Substitutions in a nanobody against a bacteriophage protein

Target, a bacteriophage protein: MERDELADDRMAFMAGEVGCVVFELIYNGIEINKDNIVGFLEGKRKAVGNVIHKGVLRDAAEMVRKGK

Starting nanobody, numbered sequentially like the target: QVQLQESGGGLVQAGGSLRLSCAASGRTLSDYNVAWFRQTPGKEREFVAAITWDGDVTLYADSVKGRLTISRGNAKNTVSLQMNVLKPDDTAVYYCAASEEFGLLTMPYWGQGTQVTVSS

Predicted structure:
């Protein structure tokens, strides 16, 4: 897999995880804000065993945290 | 397979408080993420609050934020839901649910429920 393809795949994975979290928040009546998105991503990161998945969740949480 | 047991439900006047507890049968909840849900007659079950296995992350439904507090005991063996400033709308059967994963849409382990009734 080419380097650009790997970066695109990782970004898509990160975006997909954020999107899944947003659906979880909406369905469960939880306010959509940075703290709740980051909290959910961190909660999921602590629960998954796969190292690549953990890294994606960590990086997604950091990207959301740094957003304005 | 883990079996969960809720306790602490009952009848309380509006404005009052209750503390619900969730424990696993014969073992601890220290490895589990835990959530509370509630269901009123004629309505869908709704999410109330969740806490990670290590206690670092909590999430709350907007409808209960500021009034209800989810926490773990000192040894992380049980999970509690402190319910303050109760309203008649809080009347429901309250369920604890547990999972090794952290996802609220599909929780694999559920308690039998405990009735909370808030009189006006």
């Amino acid at each position: 897999m080419e380097r650009d393809e790997l970066a695109d795949d990782r970004m898509a994975f990160m975006a997909g995880e954020v999107g899944c979290v947003v659906f979880e928040l909406i369905y469960n009546g939880i306010e959509i804000n940075k703290d709740n998105i980051v909290g959910f991503l961190e909660g999921k990161r602590k629960a998954v065993g796969n190292v690549i998945h953990k890294g994606v969740l960590r990086d997604a949480a950091e990207m959301v945290r740094k957003g304005k | 397979q883990v079996q969960l047991q809720e306790s602490g439900g009952g009848l309380v006047q509006a404005g009052g408080s209750l503390r619900l507890s969730c424990a696993a049968s014969g073992r601890t909840l220290s490895d589990y993420n835990v959530a509370w849900f509630r269901q009123t007659p004629g309505k869908e079950r709704e999410f109330v609050a969740a806490i990670t296995w290590d206690g670092d992350v909590t999430l709350y439904a907007d409808s209960v934020k500021g009034r209800l507090t989810i926490s773990r005991g000192n040894a992380k063996n049980t999970v509690s839901l402190q319910m303050n400033v109760l309203k008649p709308d809080d009347t429901a059967v309250y369920y604890c649910a547990a999972s090794e994963e952290f996802g609220l849409l599909t929780m694999p382990y559920w308690g039998q429920g405990t009735q909370v009734t808030v009189s006006s």

Every structure and binding outcome here comes from computation rather than experiment.

1. Binder Asp56 forms a salt bridge with target Lys46, Leu59 rests against target Asn36 and Phe40, and Glu101 grazes target Ala47. What does D56L+L59M+E101P do? Result: Predicted binding is greatly reduced, and the starting nanobody remains the working design. No reliable complex emerges. Losing the salt bridge or constraining CDR3 with proline could be responsible, but the substitutions cannot be separated.

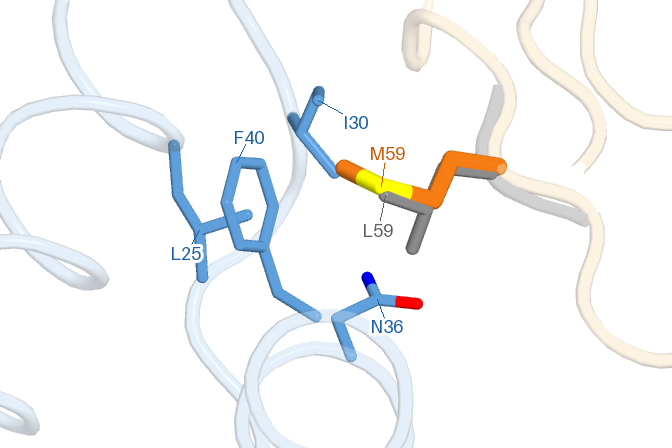
L59M, overlaid on the earlier pose, with the old side chain gray, the new one orange and target Leu25, Ile30, Asn36 and Phe40 blue. Dashes in these pictures mark polar contacts in a single prediction; some don't hold up in repeat predictions, and the text doesn't count them.

2. In CDR3, Leu104 lies against target Asn28 and Phe40, Leu105 meets target Glu24 and Tyr27, and both backbones hydrogen-bond to that glutamate. How does L104F+L105I fare? Result: Predicted binding is improved, and this becomes the working design. Phe104 keeps its backbone bond and its contact with target Phe40, though not Asn28. Ile105 keeps its packing partners but loses its backbone bond. An aromatic ring at 104 may suit target Phe40 better, although neither substitution is tested alone.

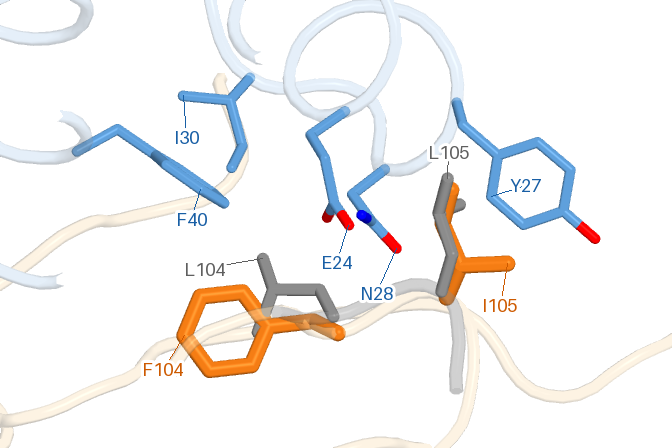
L104F+L105I beside target Glu24, Tyr27, Asn28 and Phe40.

3. Binder Phe102 sits against Phe40, Gly43 and Lys44 on a target helix, while Gly103 brushes target Glu24 and Phe40. What follows from F102E+G103I? Result: The variant is far inferior by the score and is dropped. Its placement is uncertain. Plausibly, a carboxylate is costly to bury where the ring lay, or isoleucine crowds the loop.

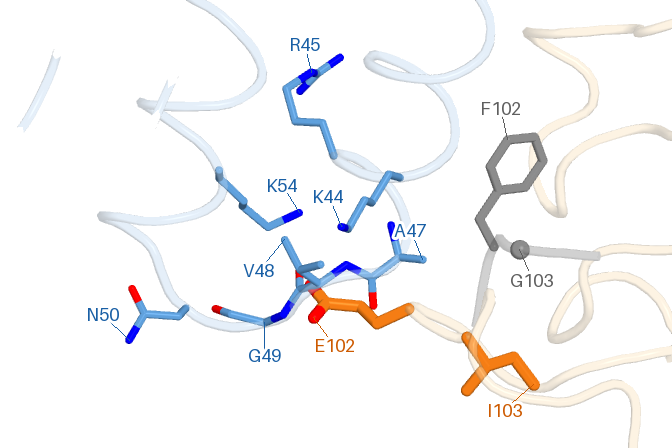
F102E+G103I, overlaid on the earlier pose, with target Lys44, Arg45 and Ala47.

4. Binder Glu100 only skims target Ala47, and Ile105 contacts target Glu24 and Tyr27. Does E100P+I105L make a difference? Result: Predicted binding is essentially unchanged, so the working design stays. Pro100 and Leu105 make the same contacts as their predecessors. This suggests that the charge at 100 is dispensable and that either hydrophobic isomer fits at 105.

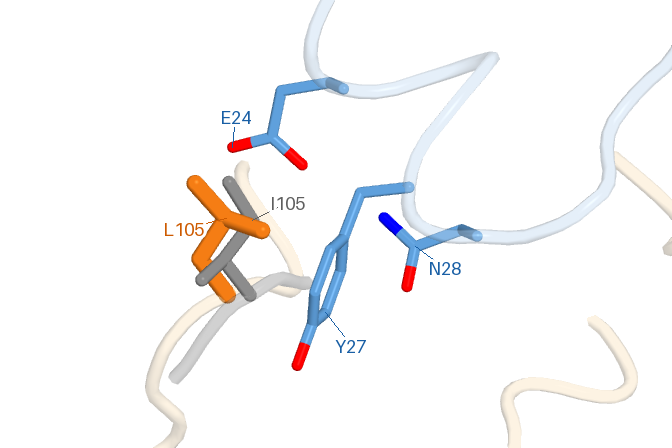
I105L near target Glu24, Tyr27 and Asn28.

5. In CDR2, Thr52 lightly touches target Gly43, and Asp54 packs against target Lys46 in a salt bridge. Binder Ile105 meets target Glu24 and Tyr27. What happens with T52G+D54G+I105L? Result: Predicted binding is sharply reduced, and nothing is kept. The modelled complex is unreliable. Since Leu105 is tolerated in trial 4, the glycines are the likelier cause, as they remove a charge pair and may loosen CDR2.

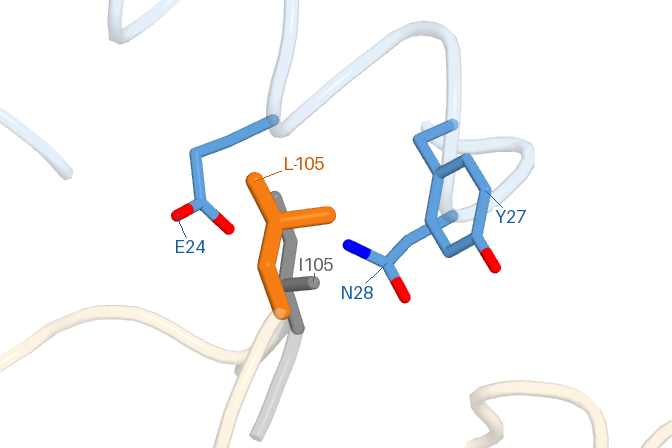
I105L alongside target Glu24, Tyr27 and Asn28.

6. Binder Asp54 pairs with target Lys46, Phe104 contacts target Phe40 and Glu24, and Ile105 lies against target Glu24 and Tyr27. How does D54L+F104L+I105V compare? Result: By the score it is far inferior, leaving the working design in place. No dependable binding geometry is found. Leucine cannot replace the charge of Asp54, and the smaller residues at 104 and 105 may pack less fully.

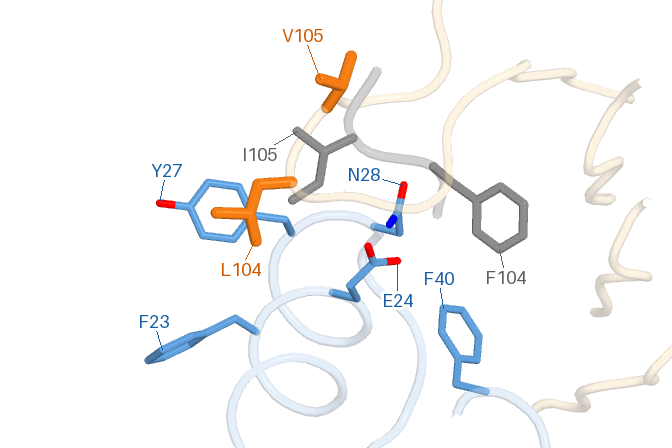
F104L+I105V with target Glu24, Tyr27, Asn28 and Phe40.

7. Binder Phe102 covers target Phe40, Gly43 and Lys44, and Ile105 adjoins target Glu24 and Tyr27. What is the effect of F102Y+I105N? Result: Predicted binding is greatly reduced, and both substitutions are discarded. The contacts cannot be assigned with confidence. Each substitution puts a polar group at a packing position, where it might shed water without gaining a partner.

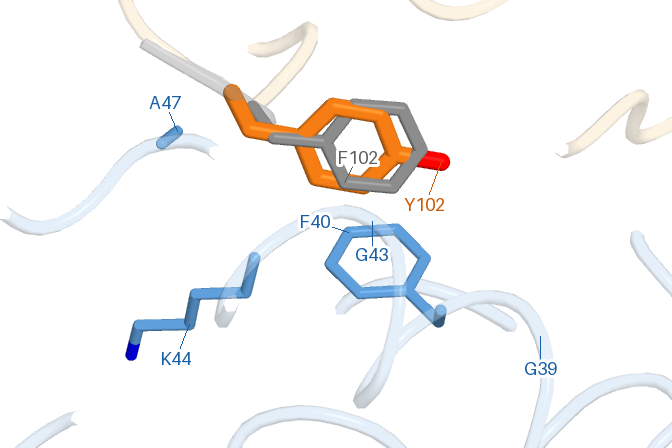
F102Y beside target Phe40, Gly43 and Lys44.

8. Starting from those same contacts of binder Phe102 and Ile105, what does F102H+I105N give? Result: This variant is also far inferior by the score and is set aside. It has no well-defined position on the target. Histidine is smaller and more polar than phenylalanine, but the shared Asn105 could account for both this loss and the previous one.

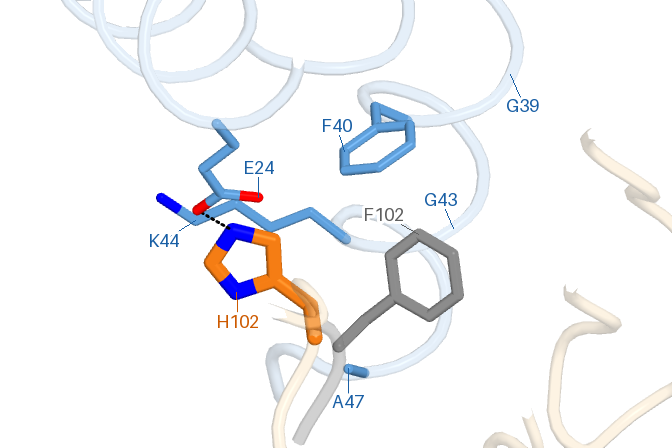
F102H near target Glu24, Phe40, Gly43 and Lys44.

9. Binder Glu100 grazes target Ala47, while Phe102 rests on target Phe40, Gly43 and Lys44. How does E100I+F102Y perform? Result: Predicted binding is strongly reduced, so the working design stands. Both new residues keep the old contacts, and binder Thr52 and Val57 now pack against target Gly43, so the contacts do not explain the loss. Because position 100 tolerates proline in trial 4, the tyrosine hydroxyl is the likelier, though unproven, cause.

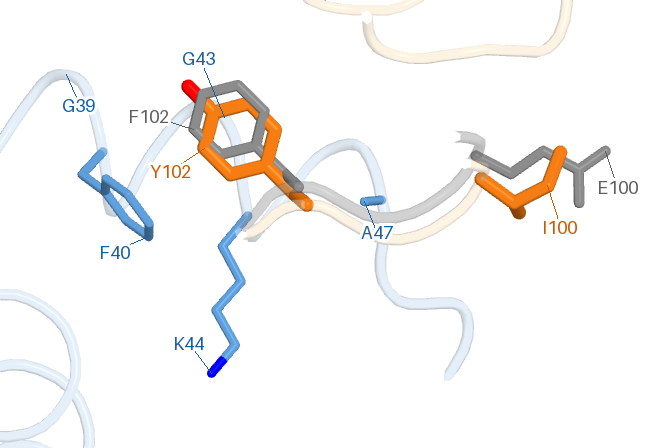
E100I+F102Y with target Phe40, Gly43, Lys44 and Ala47.

10. Binder Val57 sits on target Gly39, and Gly103 makes only glancing contact with target Glu24 and Phe40. What comes of V57I+G103S? Result: The variant is superior by the score and becomes the working design. Ile57 reaches target Glu42 and Lys46 as well as Gly39, and Ser103 hydrogen-bonds to target Glu24, while binder Leu59 loses target Asn36. The wider packing, the new bond or both may supply the gain.

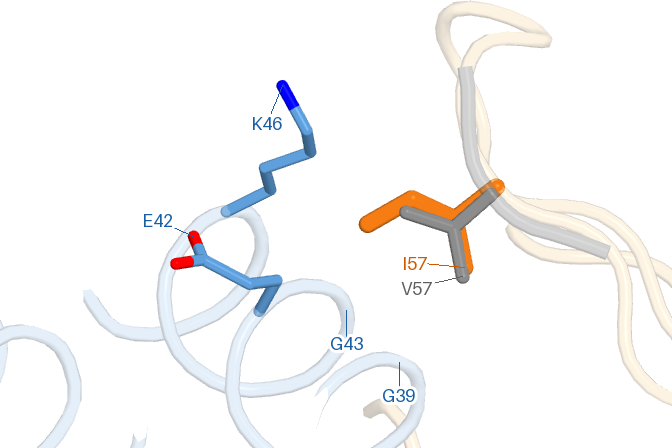
V57I beside target Gly39, Glu42, Gly43 and Lys46.

11. Binder Asp54 bridges to target Lys46, Ile57 touches target Gly39, Glu42 and Lys46, and Phe104 meets target Phe40 and Glu24. What does D54Y+I57R+F104M do? Result: Predicted binding is greatly reduced, and none of these carries forward. No trustworthy pose emerges. Removing an acid and adding a base near target Lys46 may turn attraction into repulsion, while methionine gives up the aromatic ring.

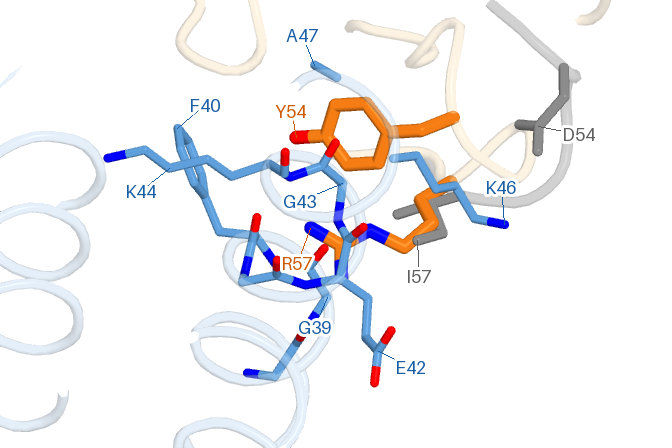
D54Y+I57R, overlaid on the earlier pose, with target Gly39, Glu42 and Lys46.

12. Asn33 in CDR1 brushes target Ala47, and Trp53 in CDR2 hydrogen-bonds to the backbone of target Lys46. How does N33D+W53R fare? Result: It is far inferior by the score and is not kept. Both new residues merely skim target Ala47. The Trp53 bond disappears and Ile57 loses target Lys46, although binder Leu59 and Asp62 gain contacts with target Asn36 and Glu31, respectively. The new charges may be poorly accommodated, particularly arginine near the lysine.

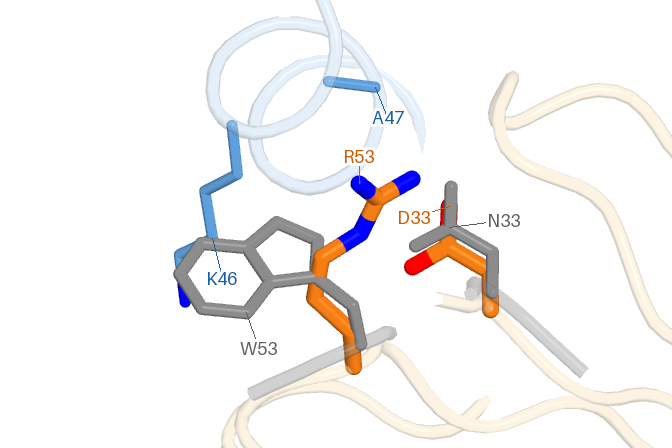
N33D+W53R near target Lys46 and Ala47.

13. Binder Asp56 pairs with target Lys46, and Phe102 lies over target Phe40, Gly43 and Lys44. What follows from D56M+F102W? Result: Predicted binding is reduced, and the working design is retained. Met56 hardly reaches the lysine. Trp102 keeps the packing and adds a hydrogen bond to the backbone of target Phe40, while binder Asp62 gains contacts with target Glu31. The lost salt bridge may outweigh these additions, or the larger ring may fit less well.

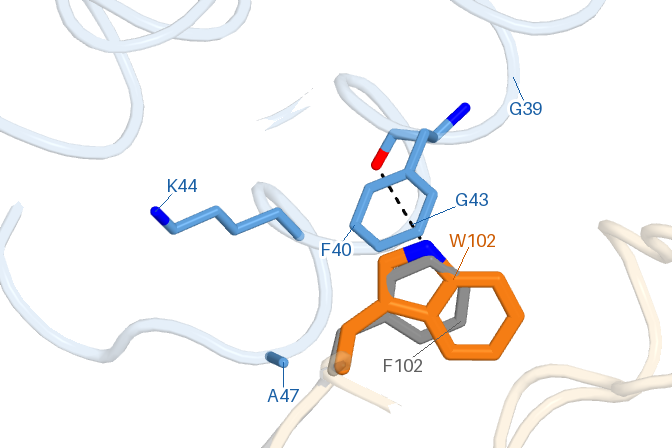
F102W with target Phe40, Gly43 and Lys44.

14. Binder Thr28 has no consistent target contact, Thr52 grazes target Gly43, and Trp53 bonds to the backbone of target Lys46. What is the effect of T28P+T52S+W53A? Result: Predicted binding is improved, and all three enter the working design. None of the new residues touches the target steadily. Elsewhere, Leu59 regains target Asn36, the Phe104 backbone hydrogen-bonds to target Asn28, and Ile57 loses target Lys46. A less bulky CDR2 may let the nanobody settle differently. The Trp53 bond appears dispensable, so its loss alone probably does not explain trial 12.

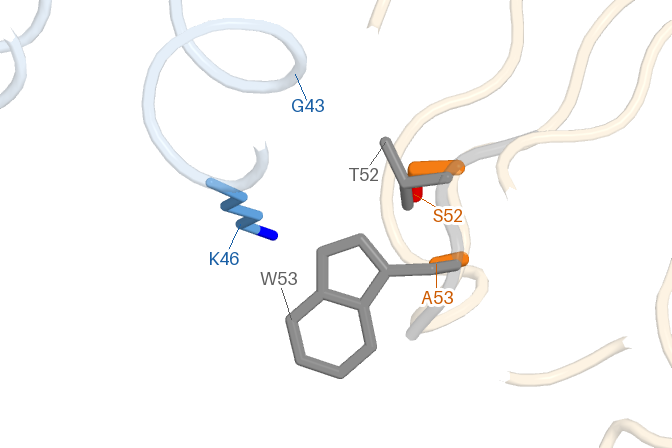
T52S+W53A with target Gly43 and Lys46.

15. Binder Ile57 contacts target Gly39, Phe102 covers target Phe40, Gly43 and Lys44, and Ile105 meets target Glu24 and Tyr27. How does I57L+F102L+I105L compare? Result: By the score it is far inferior, and it is dropped. The leucines keep the same partners and binder Leu59 gains target Ile30, but Phe104 loses its bond to target Asn28. Leucine at 102 may cover the helix less well than a flat ring, though that change is not isolated.

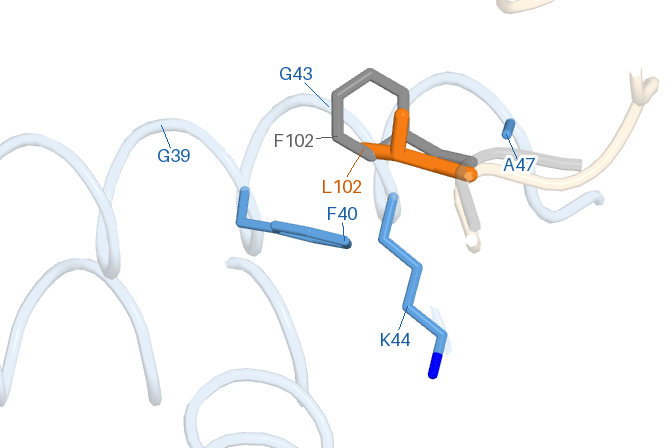
F102L beside target Phe40, Gly43 and Lys44.

16. Binder Asp56 makes a salt bridge with target Lys46, and Ile57 rests on target Gly39. Does D56E+I57V make a difference? Result: Predicted binding is about unchanged, and the working design stays. Glu56 and Val57 preserve both interactions, suggesting that charge matters more than length at 56. The tolerance of valine hints that Ser103 contributes in trial 10, although the surrounding sequence now differs.

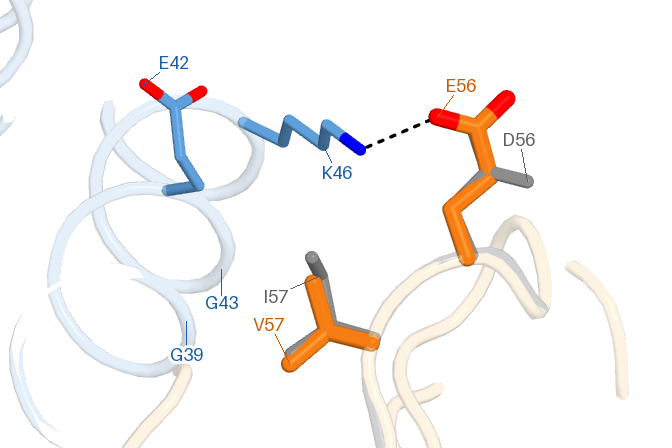
D56E+I57V near target Gly39, Glu42 and Lys46.

17. Binder Tyr32 lacks a lasting target contact, Ser103 hydrogen-bonds to target Glu24, and Ile105 adjoins target Glu24 and Tyr27. What happens with Y32F+S103R+I105L? Result: Predicted binding is reduced, so these are discarded. Phe32 still has no stable contact, and Leu105 packs as before. Arg103 only brushes target Glu24 and Phe40, and Phe104 loses its bond to target Asn28. Despite its complementary charge, arginine may be too long to replace serine here.

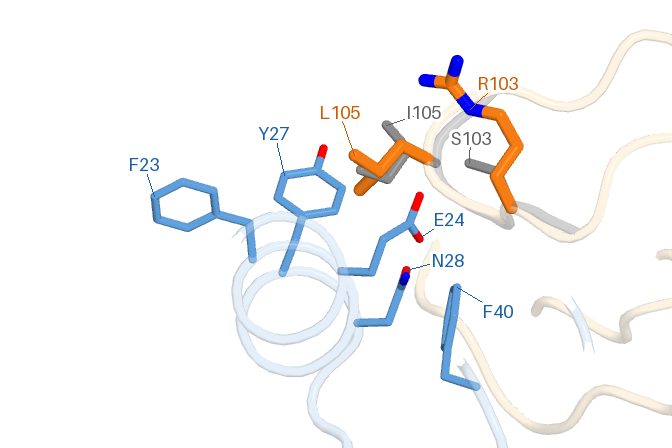
S103R+I105L with target Glu24, Tyr27, Asn28 and Phe40.

The best design comes from trial 14 and carries T28P+T52S+W53A+V57I+G103S+L104F+L105I. It is far superior to the start by the score, and its interface is confidently predicted.

Final nanobody: QVQLQESGGGLVQAGGSLRLSCAASGRPLSDYNVAWFRQTPGKEREFVAAISADGDITLYADSVKGRLTISRGNAKNTVSLQMNVLKPDDTAVYYCAASEEFSFITMPYWGQGTQVTVSS

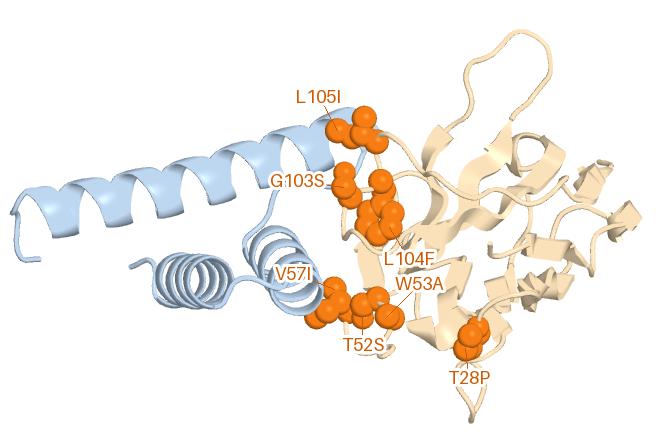
The final complex, with the target pale blue, the binder pale orange and the side chains that differ from the start as orange spheres.

The predictions favor a largely hydrophobic CDR3 against this target's helices. Binder position 102 does best as phenylalanine, lying over target Phe40, Gly43 and Lys44. Position 103 suits a small serine that bonds to target Glu24. Phenylalanine at 104 packs against target Phe40 while its backbone bonds to target Glu24 and Asn28, and isoleucine or leucine at 105 meets target Tyr27.

In CDR2, they favor aspartate at 54 and either acid at 56 to pair with target Lys46, isoleucine or valine at 57 over target Gly39, and small residues at 52 and 53. Binder Leu59 rests against target Asn36 and Phe40. The framework contributes Phe47 against target Asn28 and Ile30, and a backbone bond from Asp62 to target Gly29, though neither position is varied.

The predictions argue against removing the CDR2 acids, placing arginine at 53, 57 or 103, replacing Phe102 or making position 105 polar. Each of these cautions is inferred from substitutions made in combination.